Side-chain changes in a minibinder against a bacterial response regulator

The binder covered a helical surface on a bacterial two-component system response regulator, where a strip of nonpolar side chains ran between charged and polar ones.

Target sequence: MKKILCVDDEPGILKVVEVVFQLEGFEVHTALSGYEMFEKLQSLTPDIILLDVLMPGMDGFEVCQKLKAEKETEKIPVVMFSVRCDIKDVERATQAGACRHIPKPVGMDNLVQQIKEVLKEMEQES

Starting binder, 63 residues: MSLKEIIYYLYKNFSHVPEFRKILKNAKDLFELFEGDPSYESYLDYIVRKLIRALKRAGLPIN

Predicted structure:
């Protein structure tokens, strides 16, 4: 069973993605901030992180940069899921180390498909 | 039958099945928070369709 950690400061979005990914057979974990995410990572090793950009305090670009700067977490694929999806945002996400940048709103079929594709790619690289 | 009526039916009839208890509770709670919000309508519809499919795959009788 694959573990997904969803990080977003909007509880409604977290509830949606929690239900969606539970139905797709994932073990789902959530965090309302980058700070809460890092606390959970002390005892959890997710297979993939779904990460919002627009969060107070530590935004998603900074969160992703910190994840990729630490040996314990640098291998975890990060997928950005954000209303900020212009060309500069996509470039910044890539430079921070994200492997996907998915716009909000998006159809949940597309989101689920892209998460599964990333996980398949990671298995092929191992 | 509305999406709300469908989720309440599923919750009422199948929330005792251990494998579905948590997901049905979460889905019901989500519908209570966001029913009538057009920005969530496609998400709610997706959830109901997947729930029905999962329950049918488990052999549970759905009307």
């Amino acid at each position: 069973m694959k573990k997904i950690l969803c990080v977003d400061d909007e509880p409604g979005i977290l509830k949606v993605v929690e239900v969606v990914f539970q139905l797709e057979g994932f073990e789902v974990h959530t965090a309302l901030s980058g700070y809460e995410m890092f606390e959970k990572l002390q005892s959890l090793t997710p297979d993939i992180i779904l990460l919002d950009v627009l969060m107070p305090g530590m935004d998603g670009f900074e969160v992703c940069q910190k994840l990729k700067a630490e040996k314990e977490t640098e291998k975890i694929p990060v997928v950005m899921f954000s209303v900020r999806c212009d060309i500069k945002d996509v470039e910044r996400a890539t430079q921070a180390g994200a492997c996907r940048h998915i716009p909000k709103p998006v159809g949940m079929d597309n989101l689920v498909q892209q998460i599964k594709e990333v996980l398949k790619e990671m298995e092929q690289e191992s | 039958m509305s999406l709300k009526e469908i989720i309440y039916y599923l919750y009422k009839n199948f929330s005792h099945v251990p494998e579905f208890r948590k997901i049905l509770k979460n889905a019901k709670d989500l519908f209570e928070l966001f029913e009538g919000d057009p920005s969530y309508e496609s998400y709610l519809d997706y959830i109901v369709r997947k729930l029905i499919r999962a329950l049918k795959r488990a052999g549970l009788p759905i009307n």

Target Val16, Val19, Val20, Leu23 and Met108 formed the strip, flanked by Lys15, Glu18, Gln22, Glu24 and Asp109. The binder met this surface with its second and third helices. All structures and binding effects described here were computed, and none was measured in a laboratory. Each trial changed the binder and was compared with the baseline, the best design up to that point.

Trial 1. Ile47Pro was predicted to destabilize the complex. Binder Ile47, in helix 3, had rested against target Val19 and Val20, and the variant could not be placed reliably. Proline probably both disturbed the helix and removed nonpolar contact.

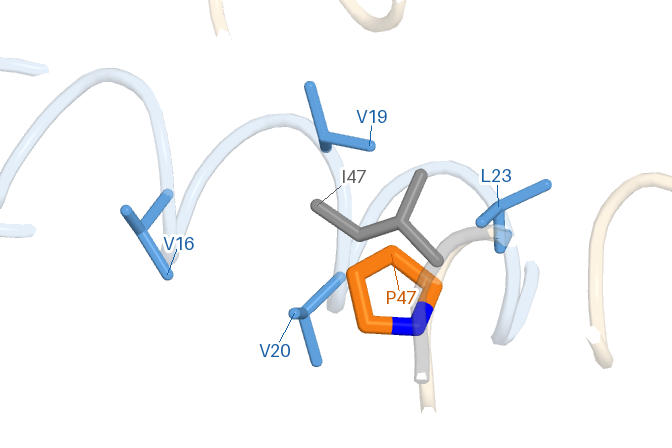
Ile47Pro near target Val16, Val19, Val20 and Leu23, with the old side chain gray, the new one orange and target residues blue. Here and below, any dashes link polar atoms that lie close in one sampled model; the text counts only contacts that most of the models share.

Trial 2. With Ala27Gln + Leu51Gln, the modelled interface deteriorated sharply. Binder Ala27 had grazed target Val19, while Leu51 had lain against target Leu23. No dependable binding arrangement emerged. Polar amides may have suited these nonpolar neighbours poorly, though neither change was tested alone.

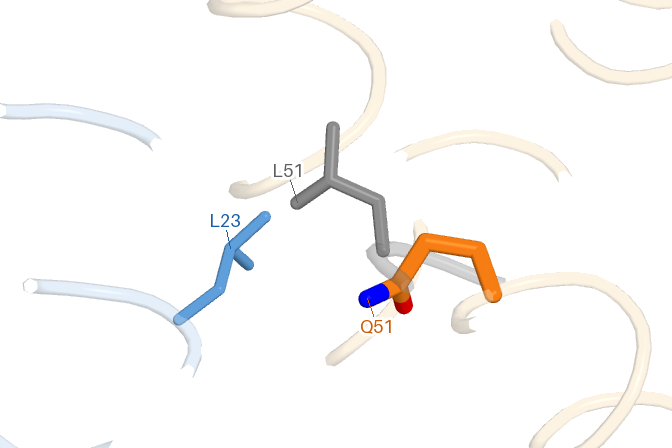
Leu51Gln beside target Leu23.

Trial 3. Lys22Glu greatly improved predicted binding and was carried forward. In binder helix 2, lysine had only brushed target Gln22, whereas glutamate hydrogen-bonded to it. That bond plausibly helped, despite the like charge of nearby target Glu18. Binder Tyr46 also switched its hydrogen bond from target Glu24 to Asp109, and binder Ile23 lost contact with target Val19.

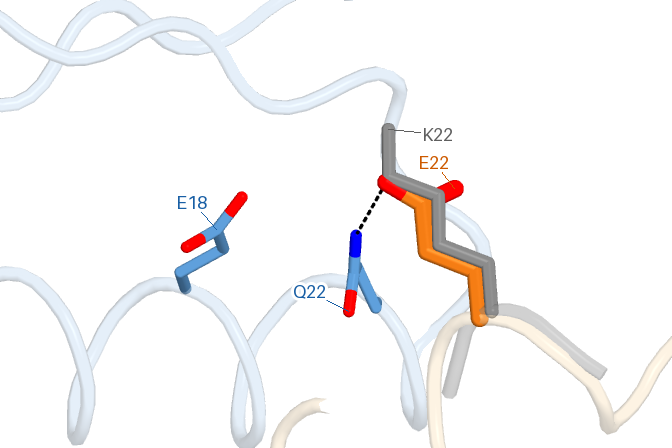
Lys22Glu with target Glu18 and Gln22.

Trial 4. Leu3Ala + Glu22Asn + Glu41Leu + Lys50Arg was far inferior by the score. Binder positions 3 and 41 stayed off the target. Arg50 kept lysine's salt bridge to target Glu24 and reached Leu23 and Asp109, which binder Arg49 also paired with. However, Asn22 lost the hydrogen bond to target Gln22, and binder Tyr46 returned to target Glu24. Undoing the previous trial's contacts may have outweighed the new salt bridges.

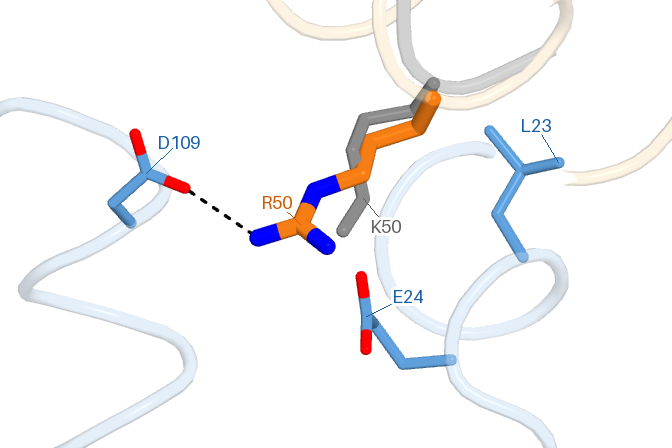
Lys50Arg with target Leu23, Glu24 and Asp109.

Trial 5. Ile23Val + Asn26Ser + Leu30Asn + Phe34Trp was expected to reduce affinity substantially. These helix 2 residues had covered the target from Gly12 to Leu23, with binder Asn26 hydrogen-bonding to target Lys15 and Gln22. The variant's placement was uncertain, so the loss could not be traced to any one change.

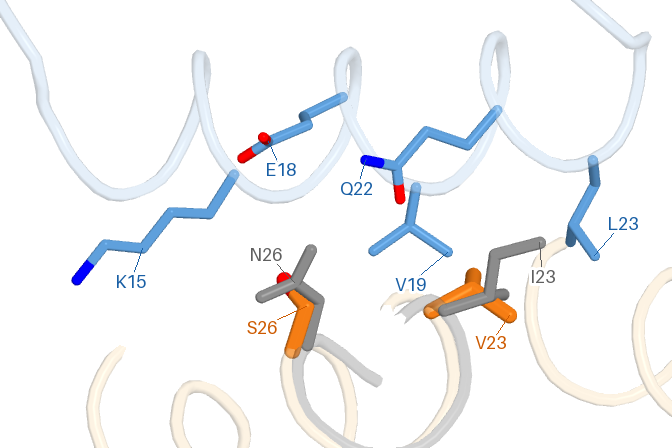
Ile23Val + Asn26Ser near target Lys15, Glu18, Val19, Gln22 and Leu23.

Trial 6. Leu30Met was predicted to destabilize the complex markedly. Methionine kept leucine's contacts with target Lys15 and Val16 and added Val19. Elsewhere, binder Glu22 lost its hydrogen bond to target Gln22, and binder Tyr46 went back from target Asp109 to Glu24. The longer side chain may have shifted how the binder sat, costing more than the added contact was worth.

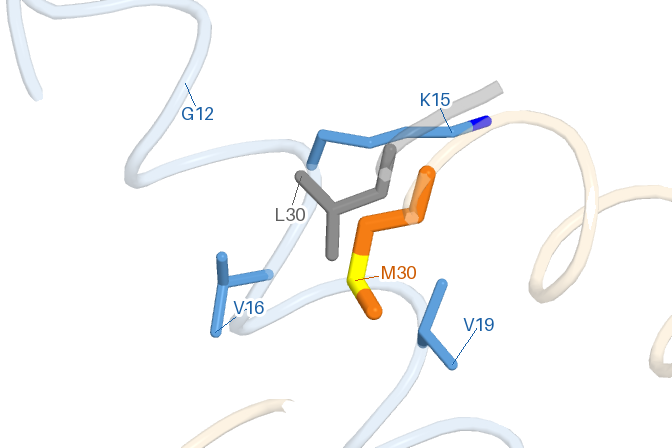
Leu30Met with target Gly12, Lys15, Val16 and Val19.

Trial 7. Predicted binding was much reduced by Leu30Phe + Ile47Met. Phe30 added contact with target Gly12, but Met47 held Val19 without Val20. Binder Tyr40 also left target Val16, and binder Tyr46 lost its bond to target Asp109. Both replacements were nonpolar, suggesting that shape mattered along the valine strip.

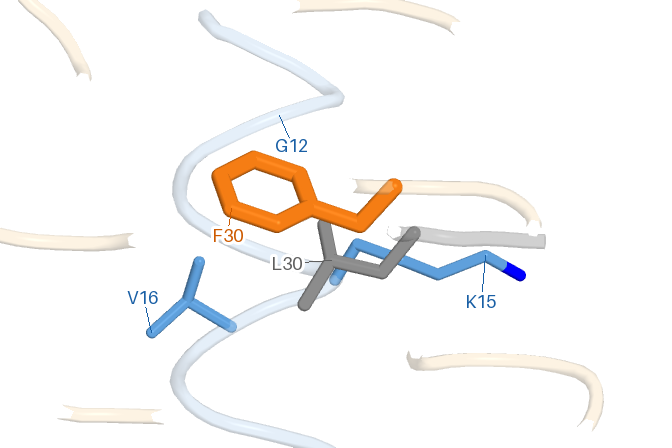
Leu30Phe with target Gly12, Lys15 and Val16.

Trial 8. Asp29Glu was expected to enhance affinity and joined the baseline. Aspartate in binder helix 2 had made no lasting contact, while glutamate formed a salt bridge with target Lys15. The extra methylene apparently brought the same charge within reach.

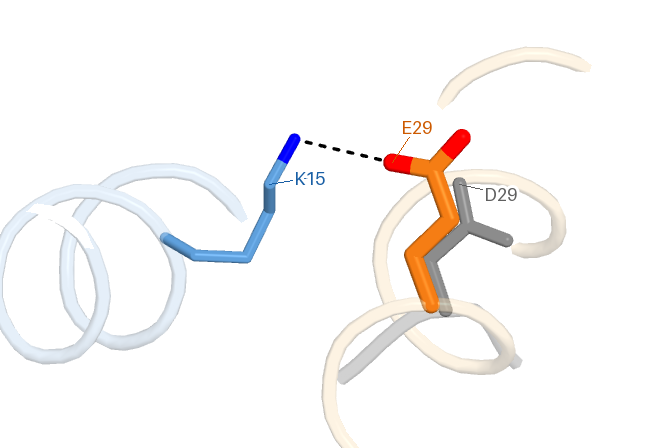
Asp29Glu beside target Lys15.

Trial 9. The modelled interface improved with Phe34Val + Tyr43Asp, and both were kept. Val34 only skimmed target Gly12, where phenylalanine had rested. Asp43 retained target Val16 but gave up tyrosine's contacts with Ile13 and Met108. Meanwhile, binder Leu33 settled against target Pro11 and Gly12, and binder Glu22 no longer sat close to target Glu18. Removing bulky rings may have allowed a better fit, but their separate effects were unknown.

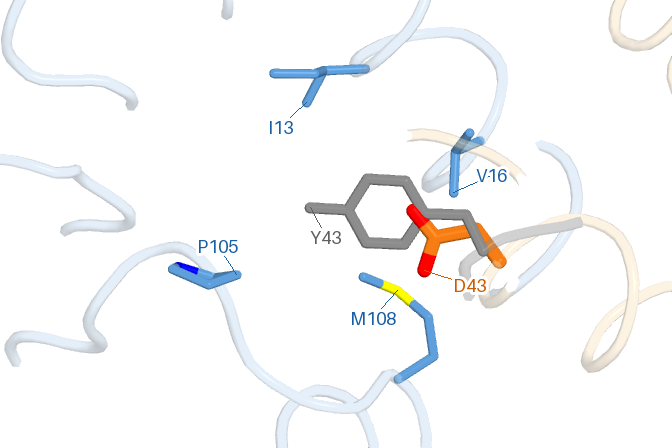
Tyr43Asp with target Ile13, Val16, Pro105 and Met108.

Trial 10. Ile47Glu proved far inferior by the score. Binder Ile47 had by then spanned target Val16, Val19 and Val20, and the variant found no convincing position on the target. Burying a carboxylate among valines would probably have been costly.

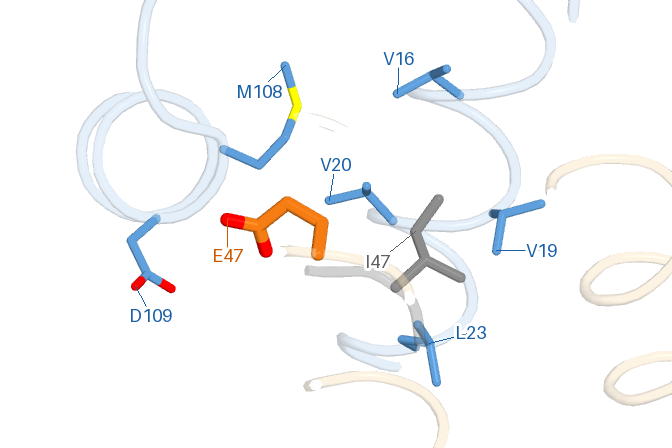
Ile47Glu, laid onto the earlier design's pose, near target Val16, Val19, Val20 and Leu23.

Trial 11. Asn26Glu + Leu30Tyr + Val34Leu + Tyr40Thr greatly reduced predicted binding. No reliable complex was modelled. The changes replaced binder Asn26's hydrogen-bonding amide, Leu30's fit against target Lys15 and Val16, and the Tyr40 ring that had covered target Gly12, Ile13 and Val16. Any of these could have contributed, as could enlarging Val34.

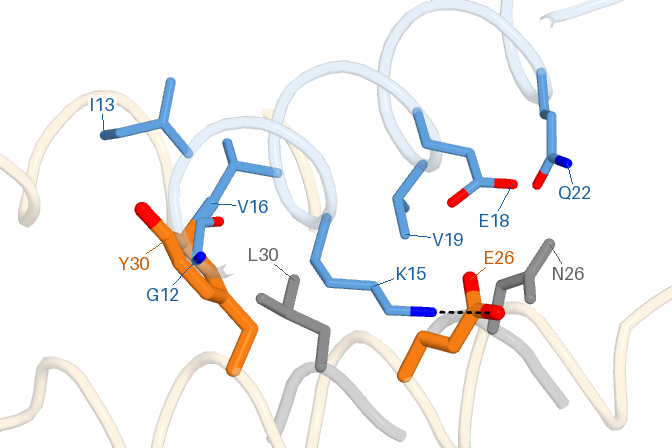
Leu30Tyr + Asn26Glu near target Gly12, Lys15, Val16, Val19 and Gln22.

Trial 12. For Ile23Thr + Asn26Tyr + Leu33His + Ala54Leu, the modelled interface deteriorated severely, and the binder's position became doubtful. More polar residues replaced binder Ile23, against target Gln22 and Leu23, and binder Leu33, against target Pro11 and Gly12. Larger ones replaced Asn26 and Ala54, the latter at the edge of target Leu23. Lost nonpolar contact and crowding were both plausible causes.

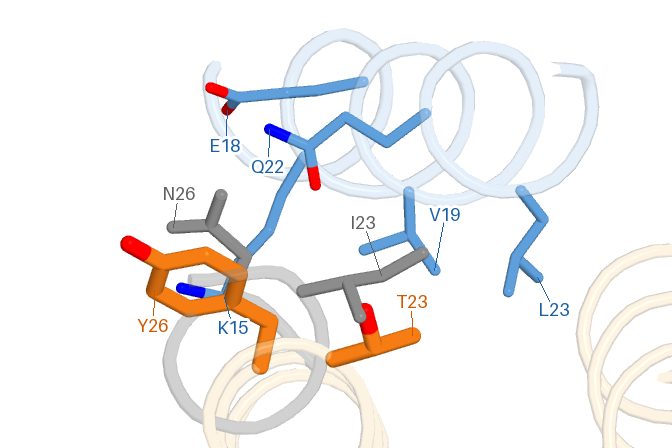
Asn26Tyr + Ile23Thr near target Lys15, Glu18, Val19, Gln22 and Leu23.

Trial 13. Lys50Arg left predicted binding essentially unchanged and was not adopted here. Both side chains lay against target Leu23 and formed a salt bridge with Glu24, so either long, positive residue seemed adequate.

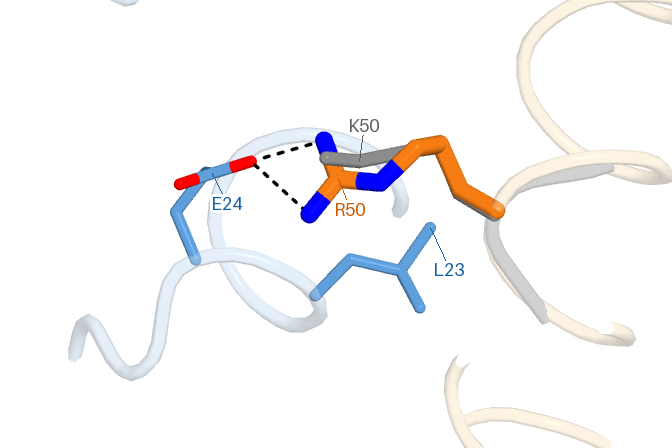
Lys50Arg with target Leu23 and Glu24.

Trial 14. Ile23Val + Ile47Leu was predicted to destabilize the complex strongly. Val23 kept target Gln22 and Leu23 and gained Val19, but Leu47 touched only Val19, abandoning Val16 and Val20. Leucine's different branching may have fitted the strip less well, although the change at position 23 could have shared responsibility.

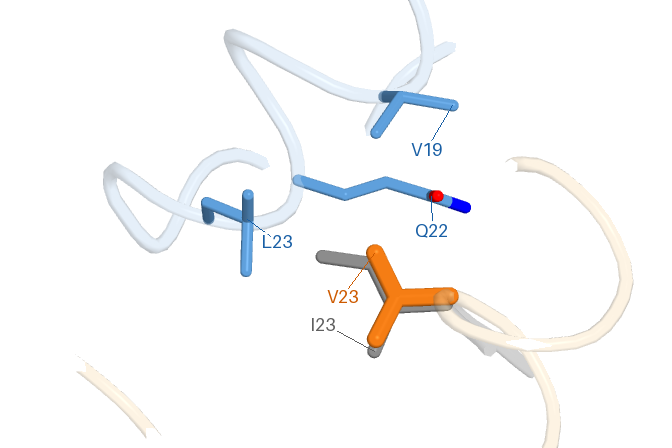
Ile23Val with target Val19, Gln22 and Leu23.

Trial 15. With Arg57Glu, expected affinity stayed about the same, as did the baseline. Neither residue at this helix 3 position engaged the target, which probably explained why reversing the charge mattered so little.

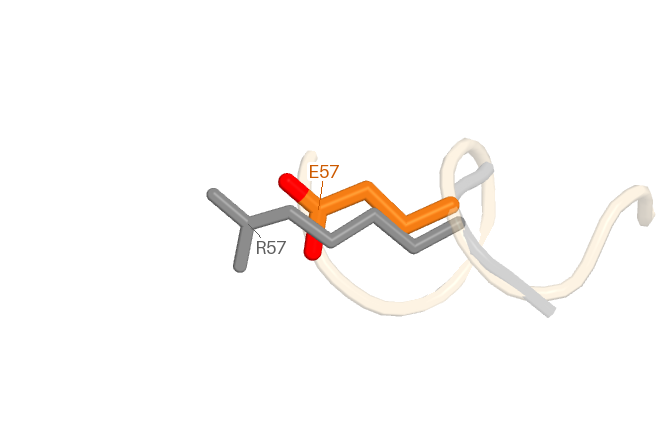
Arg57Glu, with no target residue close enough to be drawn.

Trial 16. Phe31Met + Glu41Arg + Leu44Ile + Lys50Arg was superior by the score and became the baseline. Binder positions 31, 41 and 44 had no persistent target contact before or after. Arg50 kept the salt bridge to target Glu24 but left Leu23. Binder Asn26 and Leu33 gained contact with target Lys15, while Leu33 left target Gly12 and binder Tyr46 lost its bond to target Asp109. These contacts did not clearly explain the gain, and Lys50Arg alone had been neutral.

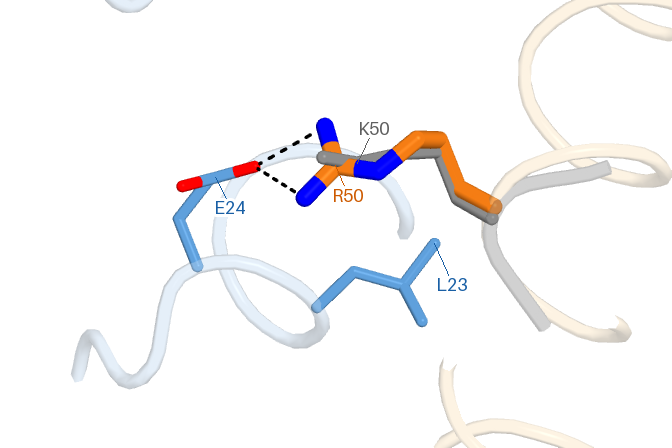
Lys50Arg beside target Leu23 and Glu24.

Trial 17. Predicted binding was about level after Glu29Val + Tyr40Phe, and the baseline stood. Val29 exchanged the salt bridge with target Lys15 for nonpolar contact with it. Phe40 still covered target Gly12, Ile13 and Val16, without tyrosine's hydrogen bond to the Ile13 backbone. Neither polar interaction appeared essential, though opposing effects could have cancelled.

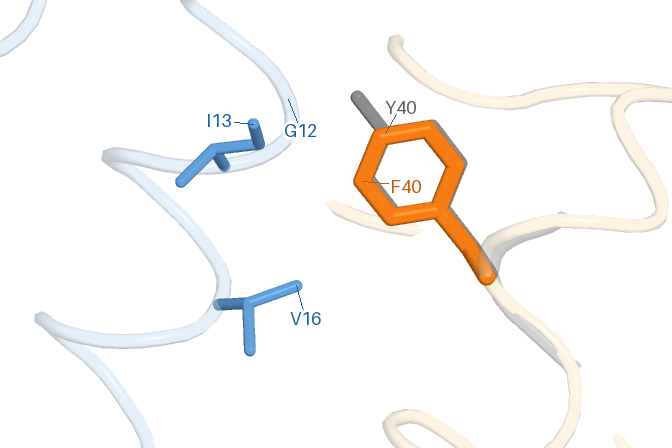
Tyr40Phe with target Gly12, Ile13 and Val16.

The best design came from trial 16 and carried Lys22Glu + Asp29Glu + Phe31Met + Phe34Val + Glu41Arg + Tyr43Asp + Leu44Ile + Lys50Arg. Its interface was modelled with confidence, and its predicted binding was far better than at the start.

Final binder: MSLKEIIYYLYKNFSHVPEFREILKNAKELMELVEGDPSYRSDIDYIVRRLIRALKRAGLPIN

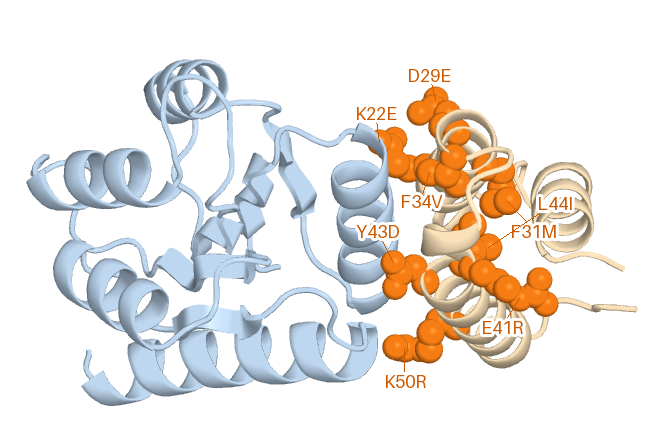
The whole final complex, with the target pale blue, the binder pale orange and side chains that differ from the start as orange spheres.

The predictions favored closely fitted nonpolar side chains over the target's valine strip, above all binder Ile47 against Val16, Val19 and Val20, and Leu30 against Lys15 and Val16. Every variant altering either position fared worse. Binder Ile23 and Leu51 covered target Leu23, Tyr46 covered Val20 and Met108, and an aromatic ring at position 40 covered Gly12 and Ile13, although the evidence for these came from contacts or combined changes.

Along the edges, the predictions favored glutamate at binder position 22 near target Gln22, glutamate over aspartate at 29 near target Lys15, and lysine or arginine at 50 opposite target Glu24. Binder Asn26 bonded to target Lys15 and Gln22 and was never replaced without loss, though never alone. Smaller residues at 34 and 43 were favored as a pair. The changes to avoid were proline or a charge at 47, methionine at 30 and, less certainly, polar residues against the nonpolar strip or other nonpolar shapes in place of Leu30 and Ile47.